# Designing a minibinder for a DUF5675 domain-containing protein

The target is a DUF5675 domain-containing protein.

Target sequence: MRITLVRIANRPTYCIGKLYIDGKYFCDTIEDTDRGLKDEMDEKEILQKKVKGETAIPTGIYKVFITWSPKYKKPMPLIDGVKGYSGIRIHSGNTAKDTEGCLIVGKNKEVGKVLESRKTYDALFKRLQQTNSKIVIDIQRKYTV

Starting binder: QDLEEVIKEVAKKDPEVRAFLKAFYNRLKRALESDEYYVVIEKDENPTINYLIHVLFNFFKNAPRGSGGYIKIRISKKELKEMIKFLKKVQ

This is the structural model for those sequences.
Amino acid sequence: MRITLVRIANRPTYCIGKLYIDGKYFCDTIEDTDRGLKDEMDEKEILQKKVKGETAIPTGIYKVFITWSPKYKKPMPLIDGVKGYSGIRIHSGNTAKDTEGCLIVGKNKEVGKVLESRKTYDALFKRLQQTNSKIVIDIQRKYTV
Amino acid sequence: QDLEEVIKEVAKKDPEVRAFLKAFYNRLKRALESDEYYVVIEKDENPTINYLIHVLFNFFKNAPRGSGGYIKIRISKKELKEMIKFLKKVQ
């Protein structure tokens, strides 16, 4: 299973994206602002450029695992192998305010927010549980210049 | 005998422990099915879960000892199969 996150709008405090599963649109996303980080950068460069708790994770391809979350006391999708970050998950929420690089899913029908986040997350999680294949997420940026 | 019975007794009394054991079992099953031989686990606030993590990681040759947070470790296919078999018994 290949998840593609296309970041489409970047603002000073948040970033809006579109999430695709195997090429088909699934939902919208909100993250912390995108500061131009790339997985090709070494960890030192990433740490120098990121603002702690306020920076979207680097673009690149990451493995996704469903693992136990001590914080939420349930299995949740973990985005693994992110340089300069730990514990990056896909979860429900309203804004980027409460994340440290995590990916929040929903419907971007209001400025700076995603709505229906719980329903959207539950649908996504069910889809991830149903596959027996490896899960990857490909994070890209396609802002209008 | 002692470990299997201890885990079963603890799981009876704590629904969070049962949920953790099921999540870990399902992760290992998926790792075997996808040929991905490693574990990712984080330190928990529940002291019983942290104890169980410590005990279960003694099955793995490469598991860190005494670390404040568990990280990704590589495991052998044999270790993975043995742990899946054990976790099936205690659920």

All structures and binding changes here are computed predictions, unconfirmed by measurement.

## Step 1

Does mutating glutamate 16 to methionine render the binder less effective?

Yes, it is predicted to be less effective than the reference (the best design so far, here the starting one), which stays. Binder Glu16, in helix 2, rests against target Trp68 and Lys73 and forms a salt bridge with that lysine. Methionine cannot pair charges, which may be why the variant has no reliable pose.

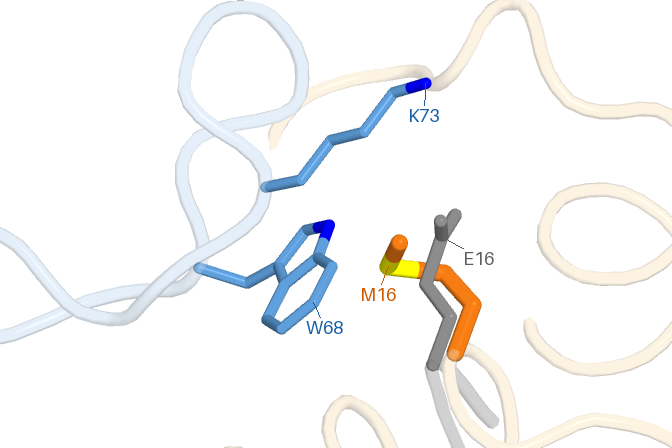
Glutamate 16 to methionine near target Trp68 and Lys73, with the old side chain gray, the new one orange and target residues blue. Here and below, any dashes link polar atoms that lie close in one sampled model; a bond that most other predictions lack is treated as absent in the text.

## Step 2

Will the target be bound less tightly after mutating glutamate 16 to glycine?

Yes, far less tightly in the prediction, so the reference stands. The pose is again uncertain. Glycine gives up both charge and packing, and tends to loosen helices, which could explain why it fares worse than methionine.

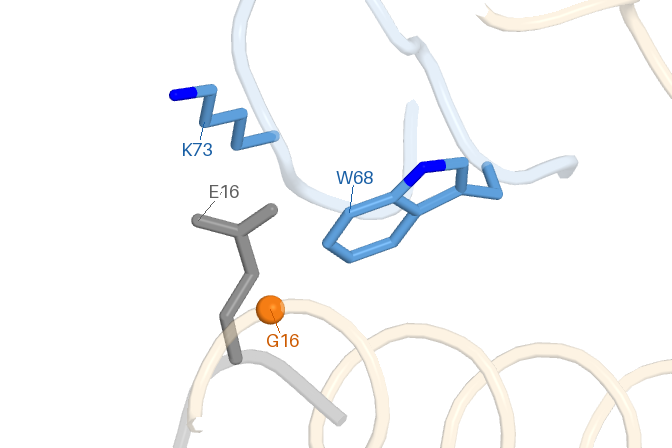
Glutamate 16 to glycine near target Trp68 and Lys73.

## Step 3

What happens to binding if we change glutamate 33 to leucine?

Predicted binding improves, and this becomes the reference. In helix 2, binder Glu33 only grazes target Asn132, whereas Leu33 packs against it. Leucine suits helices and is probably easier to bury here than a charge. Other contacts shift too: binder Gly68 gains a backbone hydrogen bond with target Gly87, and binder Val40 trades target Leu78 for Thr67.

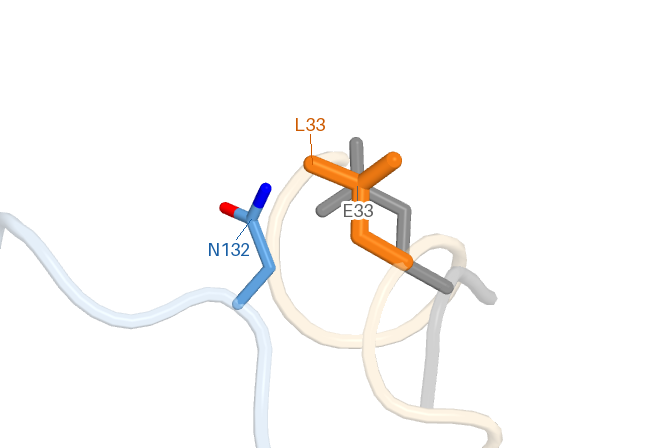
Glutamate 33 to leucine beside target Asn132.

## Step 4

Does combining alanine 23 to glutamine, glutamate 36 to aspartate, glutamate 42 to lysine and lysine 43 to leucine strengthen or weaken the complex?

It greatly weakens the modelled complex and is dropped. In the reference, binder Ala23 fits against target Trp68 and Pro75, binder Glu36 meets target Phe65 and Lys134, and binder Lys43 skims target Pro70. Binder Glu42, in strand 1, pairs with target Arg89, so a lysine there could be repelled. The variant cannot be placed reliably, and no single cause is isolated.

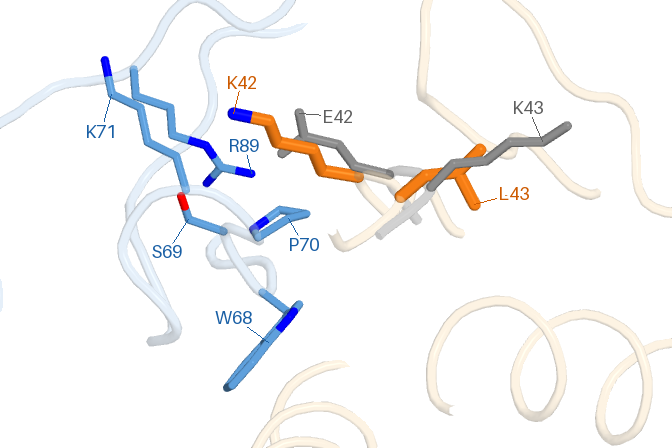
Glutamate 42 to lysine and lysine 43 to leucine, overlaid on the reference pose near target Pro70 and Arg89.

## Step 5

Do alanine 19 to glycine and lysine 43 to glutamate render the binder less effective?

No, it is predicted to be about equally effective, and the reference stays. Binder Gly19, in helix 2, loses most of alanine's contact with target Trp68, while binder loop position 43 only brushes target Pro70 with either charge. Both positions appear peripheral.

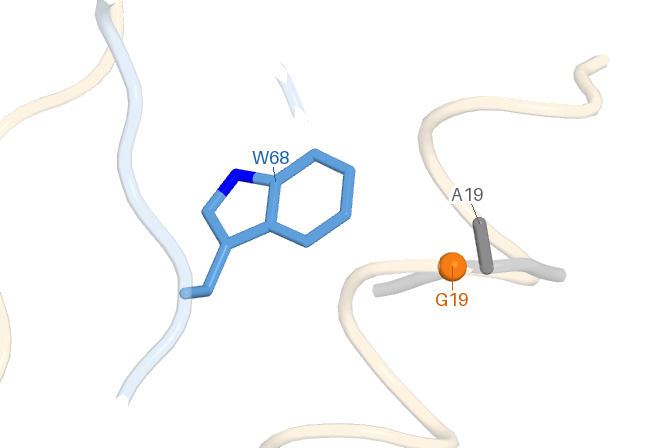
Alanine 19 to glycine beside target Trp68.

## Step 6

Will the target be bound less tightly after mutating arginine 30 to leucine?

Yes, less tightly by prediction, so the mutation is discarded. From helix 2, binder Arg30 hydrogen-bonds to the backbone of target Leu128 and Thr131. Leucine packs against target Asn132 instead, which apparently does not replace a long donor reaching backbone carbonyls.

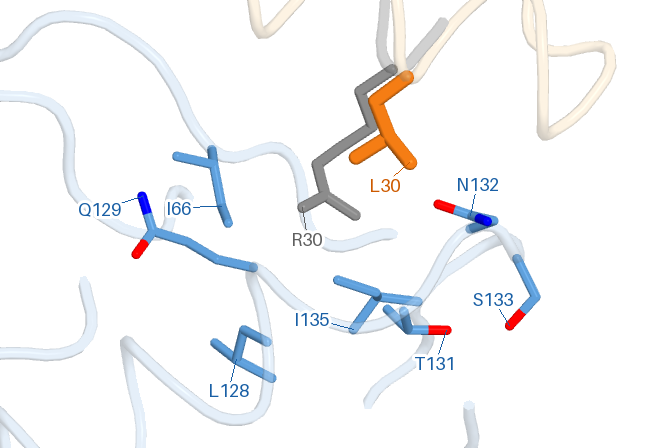
Arginine 30 to leucine near target Leu128, Thr131 and Asn132.

## Step 7

What happens to binding if we change phenylalanine 20 to tyrosine?

Predicted binding gets weaker, and phenylalanine stays. Either ring, projecting from binder helix 2, lies against target Trp68. However, binder Ser34, Val40 and Gly68 lose their respective contacts with target Ser133, Thr67 and Gly87. The added hydroxyl may nudge the binder out of position.

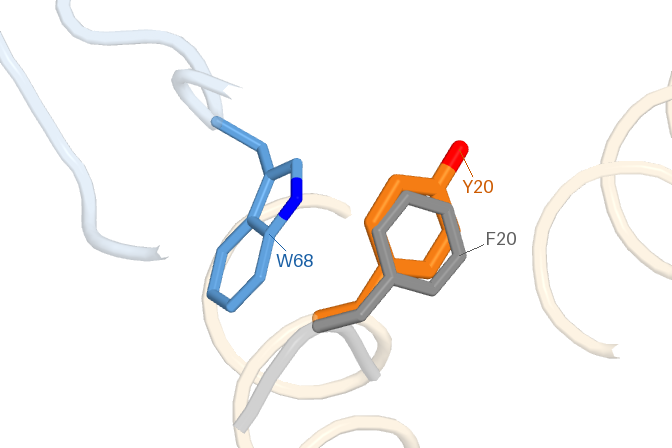
Phenylalanine 20 to tyrosine against target Trp68.

## Step 8

Does combining alanine 19 to methionine, arginine 30 to lysine, glutamate 42 to serine and aspartate 44 to glutamate strengthen or weaken the complex?

It sharply weakens the computed complex and is set aside. No dependable pose emerges. Binder Ser42 cannot form the salt bridge with target Arg89, and binder Lys30 has fewer donors than arginine. Lengthening binder loop residue Asp44 may upset its hydrogen bond to target Trp68, which binder Met19 could also crowd. Any of these might contribute.

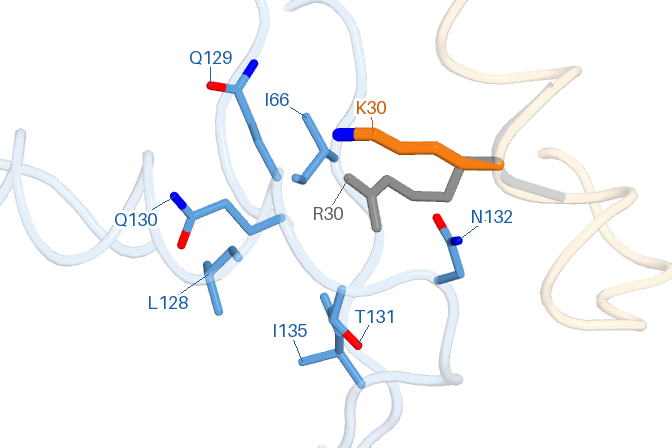
Arginine 30 to lysine, overlaid on the reference pose near target Leu128 and Thr131.

## Step 9

Do alanine 23 to glutamate, arginine 30 to glutamine, glutamate 36 to isoleucine and aspartate 44 to serine render the binder less effective?

Yes, far less effective in the model, and the reference holds. The docking is uncertain, so explanations are tentative. Binder Glu23 would bring charge against target Trp68, binder Ile36 removes an acid near target Lys134, and binder Gln30 and Ser44 may fall short of the earlier hydrogen-bond partners.

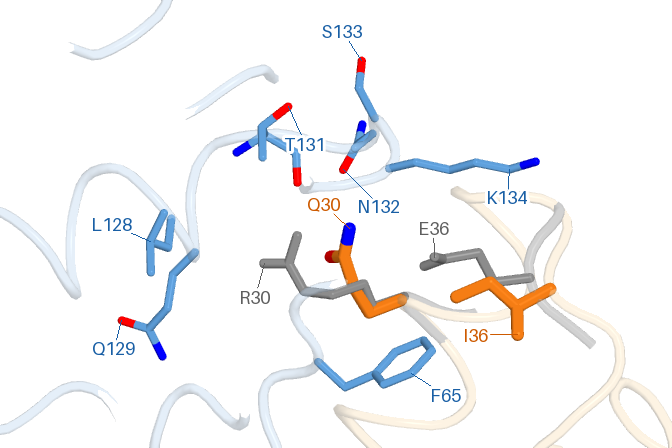
Arginine 30 to glutamine and glutamate 36 to isoleucine, overlaid on the reference pose near target Phe65, Thr131 and Lys134.

## Step 10

Will the target be bound less tightly after alanine 19 to glycine, serine 67 to lysine, tyrosine 70 to methionine and lysine 88 to glutamate?

No, it is predicted to be bound more tightly, and all four enter the reference. In strand 3, binder Met70 gives up tyrosine's hydrogen bonds to target Asp80 and Gly81, but keeps contact with target Leu78 and adds Ser86. A flexible, nonpolar chain may suit this patch. Binder Asp44 also gains a salt bridge with target Lys73. Binder Gly19 only grazes target Trp68, and binder positions 67 and 88 make no lasting contact. The credit cannot be divided.

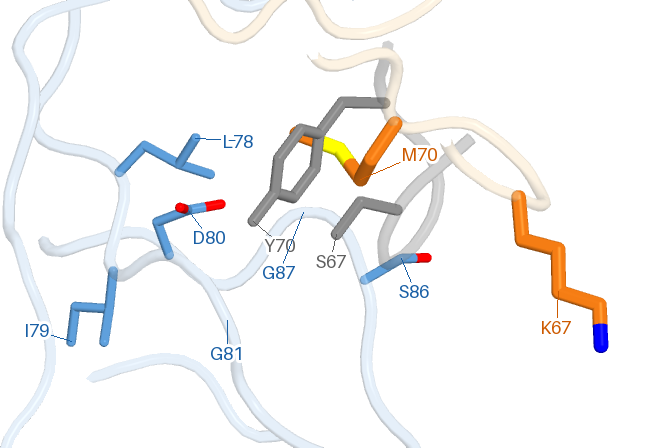
Tyrosine 70 to methionine and serine 67 to lysine, with target Leu78, Asp80 and Ser86.

## Step 11

What happens to binding if we change tyrosine 38 to leucine?

Very little: predicted binding is roughly unchanged, so tyrosine stays. Both side chains reach from binder strand 1 to target Phe65, suggesting that a ring is optional. Binder Glu36 gains a salt bridge with target Lys63, while binder Val40 loses touch with target Leu78.

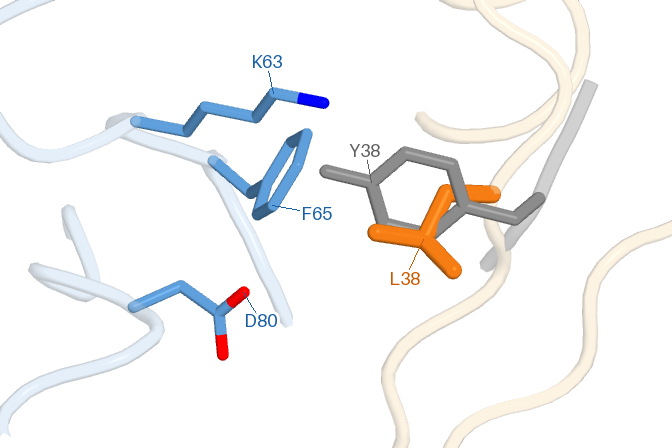
Tyrosine 38 to leucine near target Lys63 and Phe65.

## Step 12

Does combining phenylalanine 20 to serine, serine 34 to alanine, glutamate 42 to leucine and lysine 72 to arginine strengthen or weaken the complex?

It is predicted to weaken it severely, and is rejected. No trustworthy pose remains. The binder loses its ring against target Trp68 and its acid facing target Arg89, both plausible causes. Binder Ser34 makes only glancing contact in the reference, and binder Arg72 preserves the charge facing target Asp80.

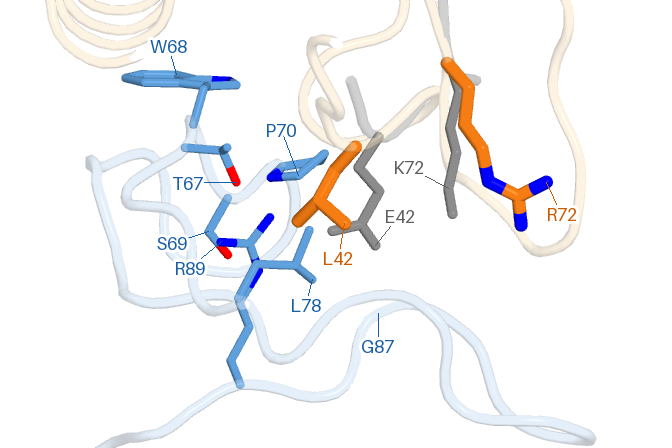
Glutamate 42 to leucine and lysine 72 to arginine, overlaid on the reference pose with target Pro70, Leu78 and Arg89.

## Step 13

Do glutamate 36 to aspartate and aspartate 44 to tyrosine render the binder less effective?

Yes, much less effective by prediction, and neither is kept. Binder Asp44 engages target Trp68, Pro70 and Lys73, a site that bulky, neutral tyrosine may not fit. Shortening binder Glu36 could also cost its contact with target Lys134. With the pose unresolved, either could be responsible.

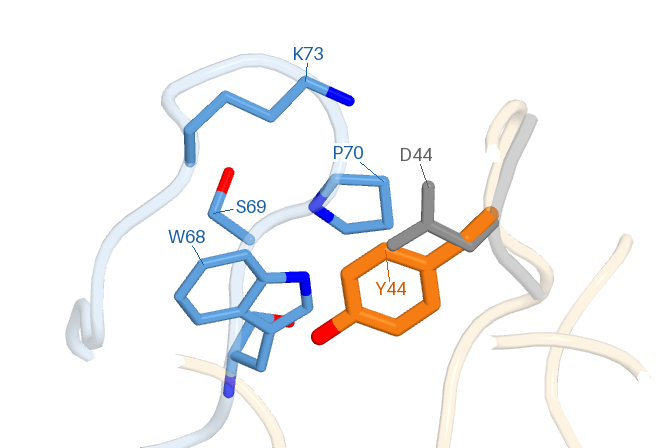
Aspartate 44 to tyrosine, overlaid on the reference pose near target Trp68, Pro70 and Lys73.

## Step 14

Will the target be bound less tightly after mutating arginine 27 to glutamine?

No, more tightly in the model, making this the reference. Binder Arg27, in helix 2, lies against target Phe65, while Gln27 merely brushes target Ile66 and Thr67. The benefit may be indirect: binder Ser34 settles against target Ser133 and Lys134, and binder Glu36 pairs with target Lys63, although some packing is lost elsewhere.

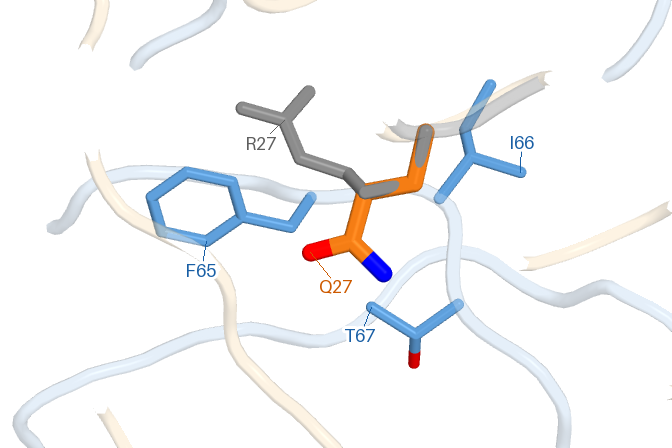
Arginine 27 to glutamine near target Phe65, Ile66 and Thr67.

## Step 15

What happens to binding with glutamate 16 to aspartate, phenylalanine 20 to tyrosine, alanine 23 to leucine and glutamate 42 to glutamine?

Predicted binding gets much weaker, and the reference remains. The binder's placement becomes unclear. Its Tyr20 was already unfavorable alone, and its Leu23 may crowd target Trp68. Binder Asp16 has less reach toward target Lys73, and binder Gln42 lacks the charge to pair with target Arg89.

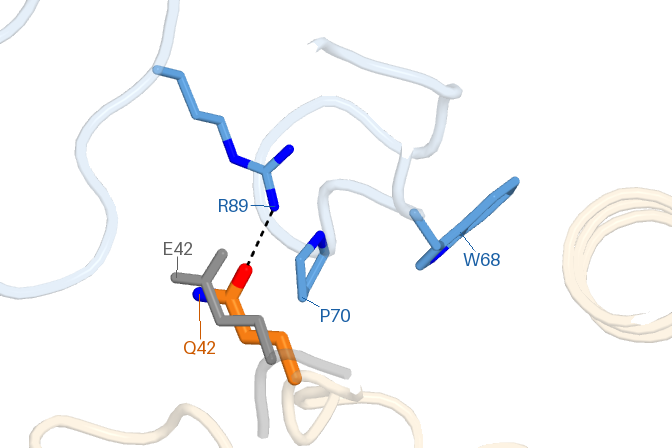
Glutamate 42 to glutamine near target Trp68, Pro70 and Arg89.

## Step 16

Does combining aspartate 44 to arginine and lysine 67 to histidine strengthen or weaken the complex?

It greatly weakens the predicted complex and is not carried forward. Binder Arg44 would put a large positive group near target Trp68 and Lys73. Binder Lys67, in strand 2, pairs with target Glu43 in this reference, a salt bridge that mostly neutral histidine would hardly sustain. No convincing pose is found to tell these effects apart.

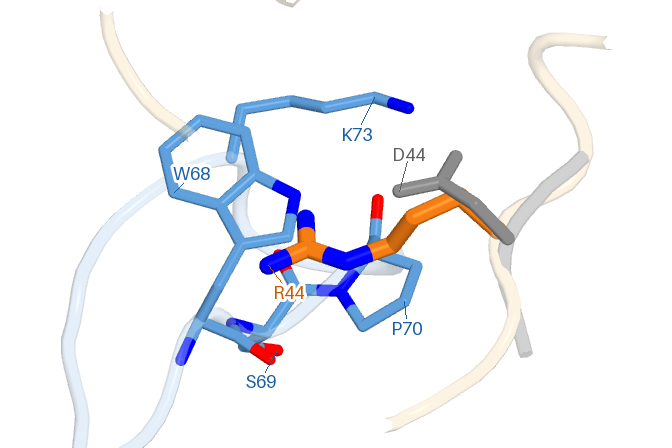
Aspartate 44 to arginine, overlaid on the reference pose near target Trp68, Pro70 and Lys73.

## Step 17

Do lysine 12 to methionine and lysine 72 to arginine render the binder less effective?

No, it is predicted to be more effective, and both are kept. Binder position 12, in helix 1, has no persistent target contact either way. In strand 3, binder Arg72 retains lysine's salt bridge with target Asp80. Arginine's broad tip suits a carboxylate, but the unchanged contacts do not explain the gain or show which mutation supplies it.

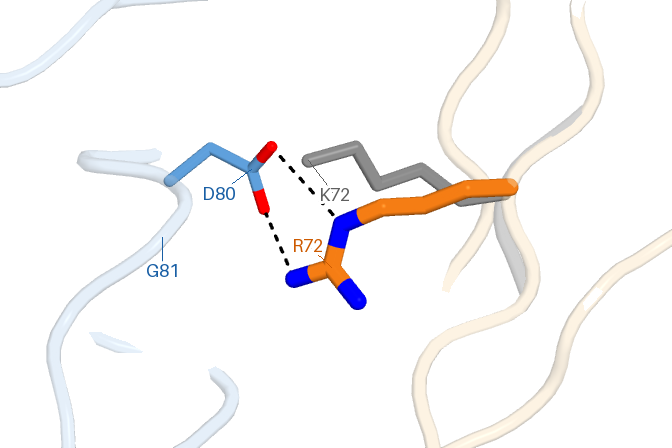
Lysine 72 to arginine near target Asp80 and Gly81.

## What this target wants from a binder

The best design combines the mutations of steps 3, 10, 14 and 17. It has a confidently modelled interface and is predicted to bind far better than the starting binder.

Final binder: QDLEEVIKEVAMKDPEVRGFLKAFYNQLKRALLSDEYYVVIEKDENPTINYLIHVLFNFFKNAPRGKGGMIRIRISKKELKEMIKFLEKVQ

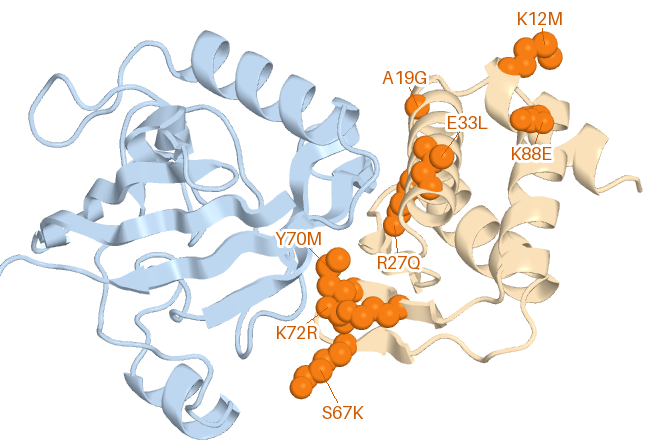
The final complex, with the target pale blue, the binder pale orange and side chains that differ from the start as orange spheres.

The predictions favor acids facing the target's basic residues: binder Glu16 and Asp44 at Lys73, Glu42 at Arg89, and Glu36 at Lys63. The binder's Arg72 and Lys67 answer target Asp80 and Glu43. Among these pairings, only Glu16 is tested alone.

For packing, they favor binder Phe20 and a small Ala23 against target Trp68, binder Leu33 against target Asn132, and binder Val40 and Met70 around target Leu78. The binder does better with glutamine than arginine at 27, but better with arginine than leucine at 30, although Arg30 ends up packing on target Ile66 without its earlier hydrogen bonds. Binder positions 19, 38 and 43 tolerate the modest changes tried.

The predictions argue against removing the acid at binder position 16 or adding a hydroxyl at 20. Every variant that enlarges Ala23 or replaces Glu36, Glu42 or Asp44 also fares badly, though always alongside other mutations.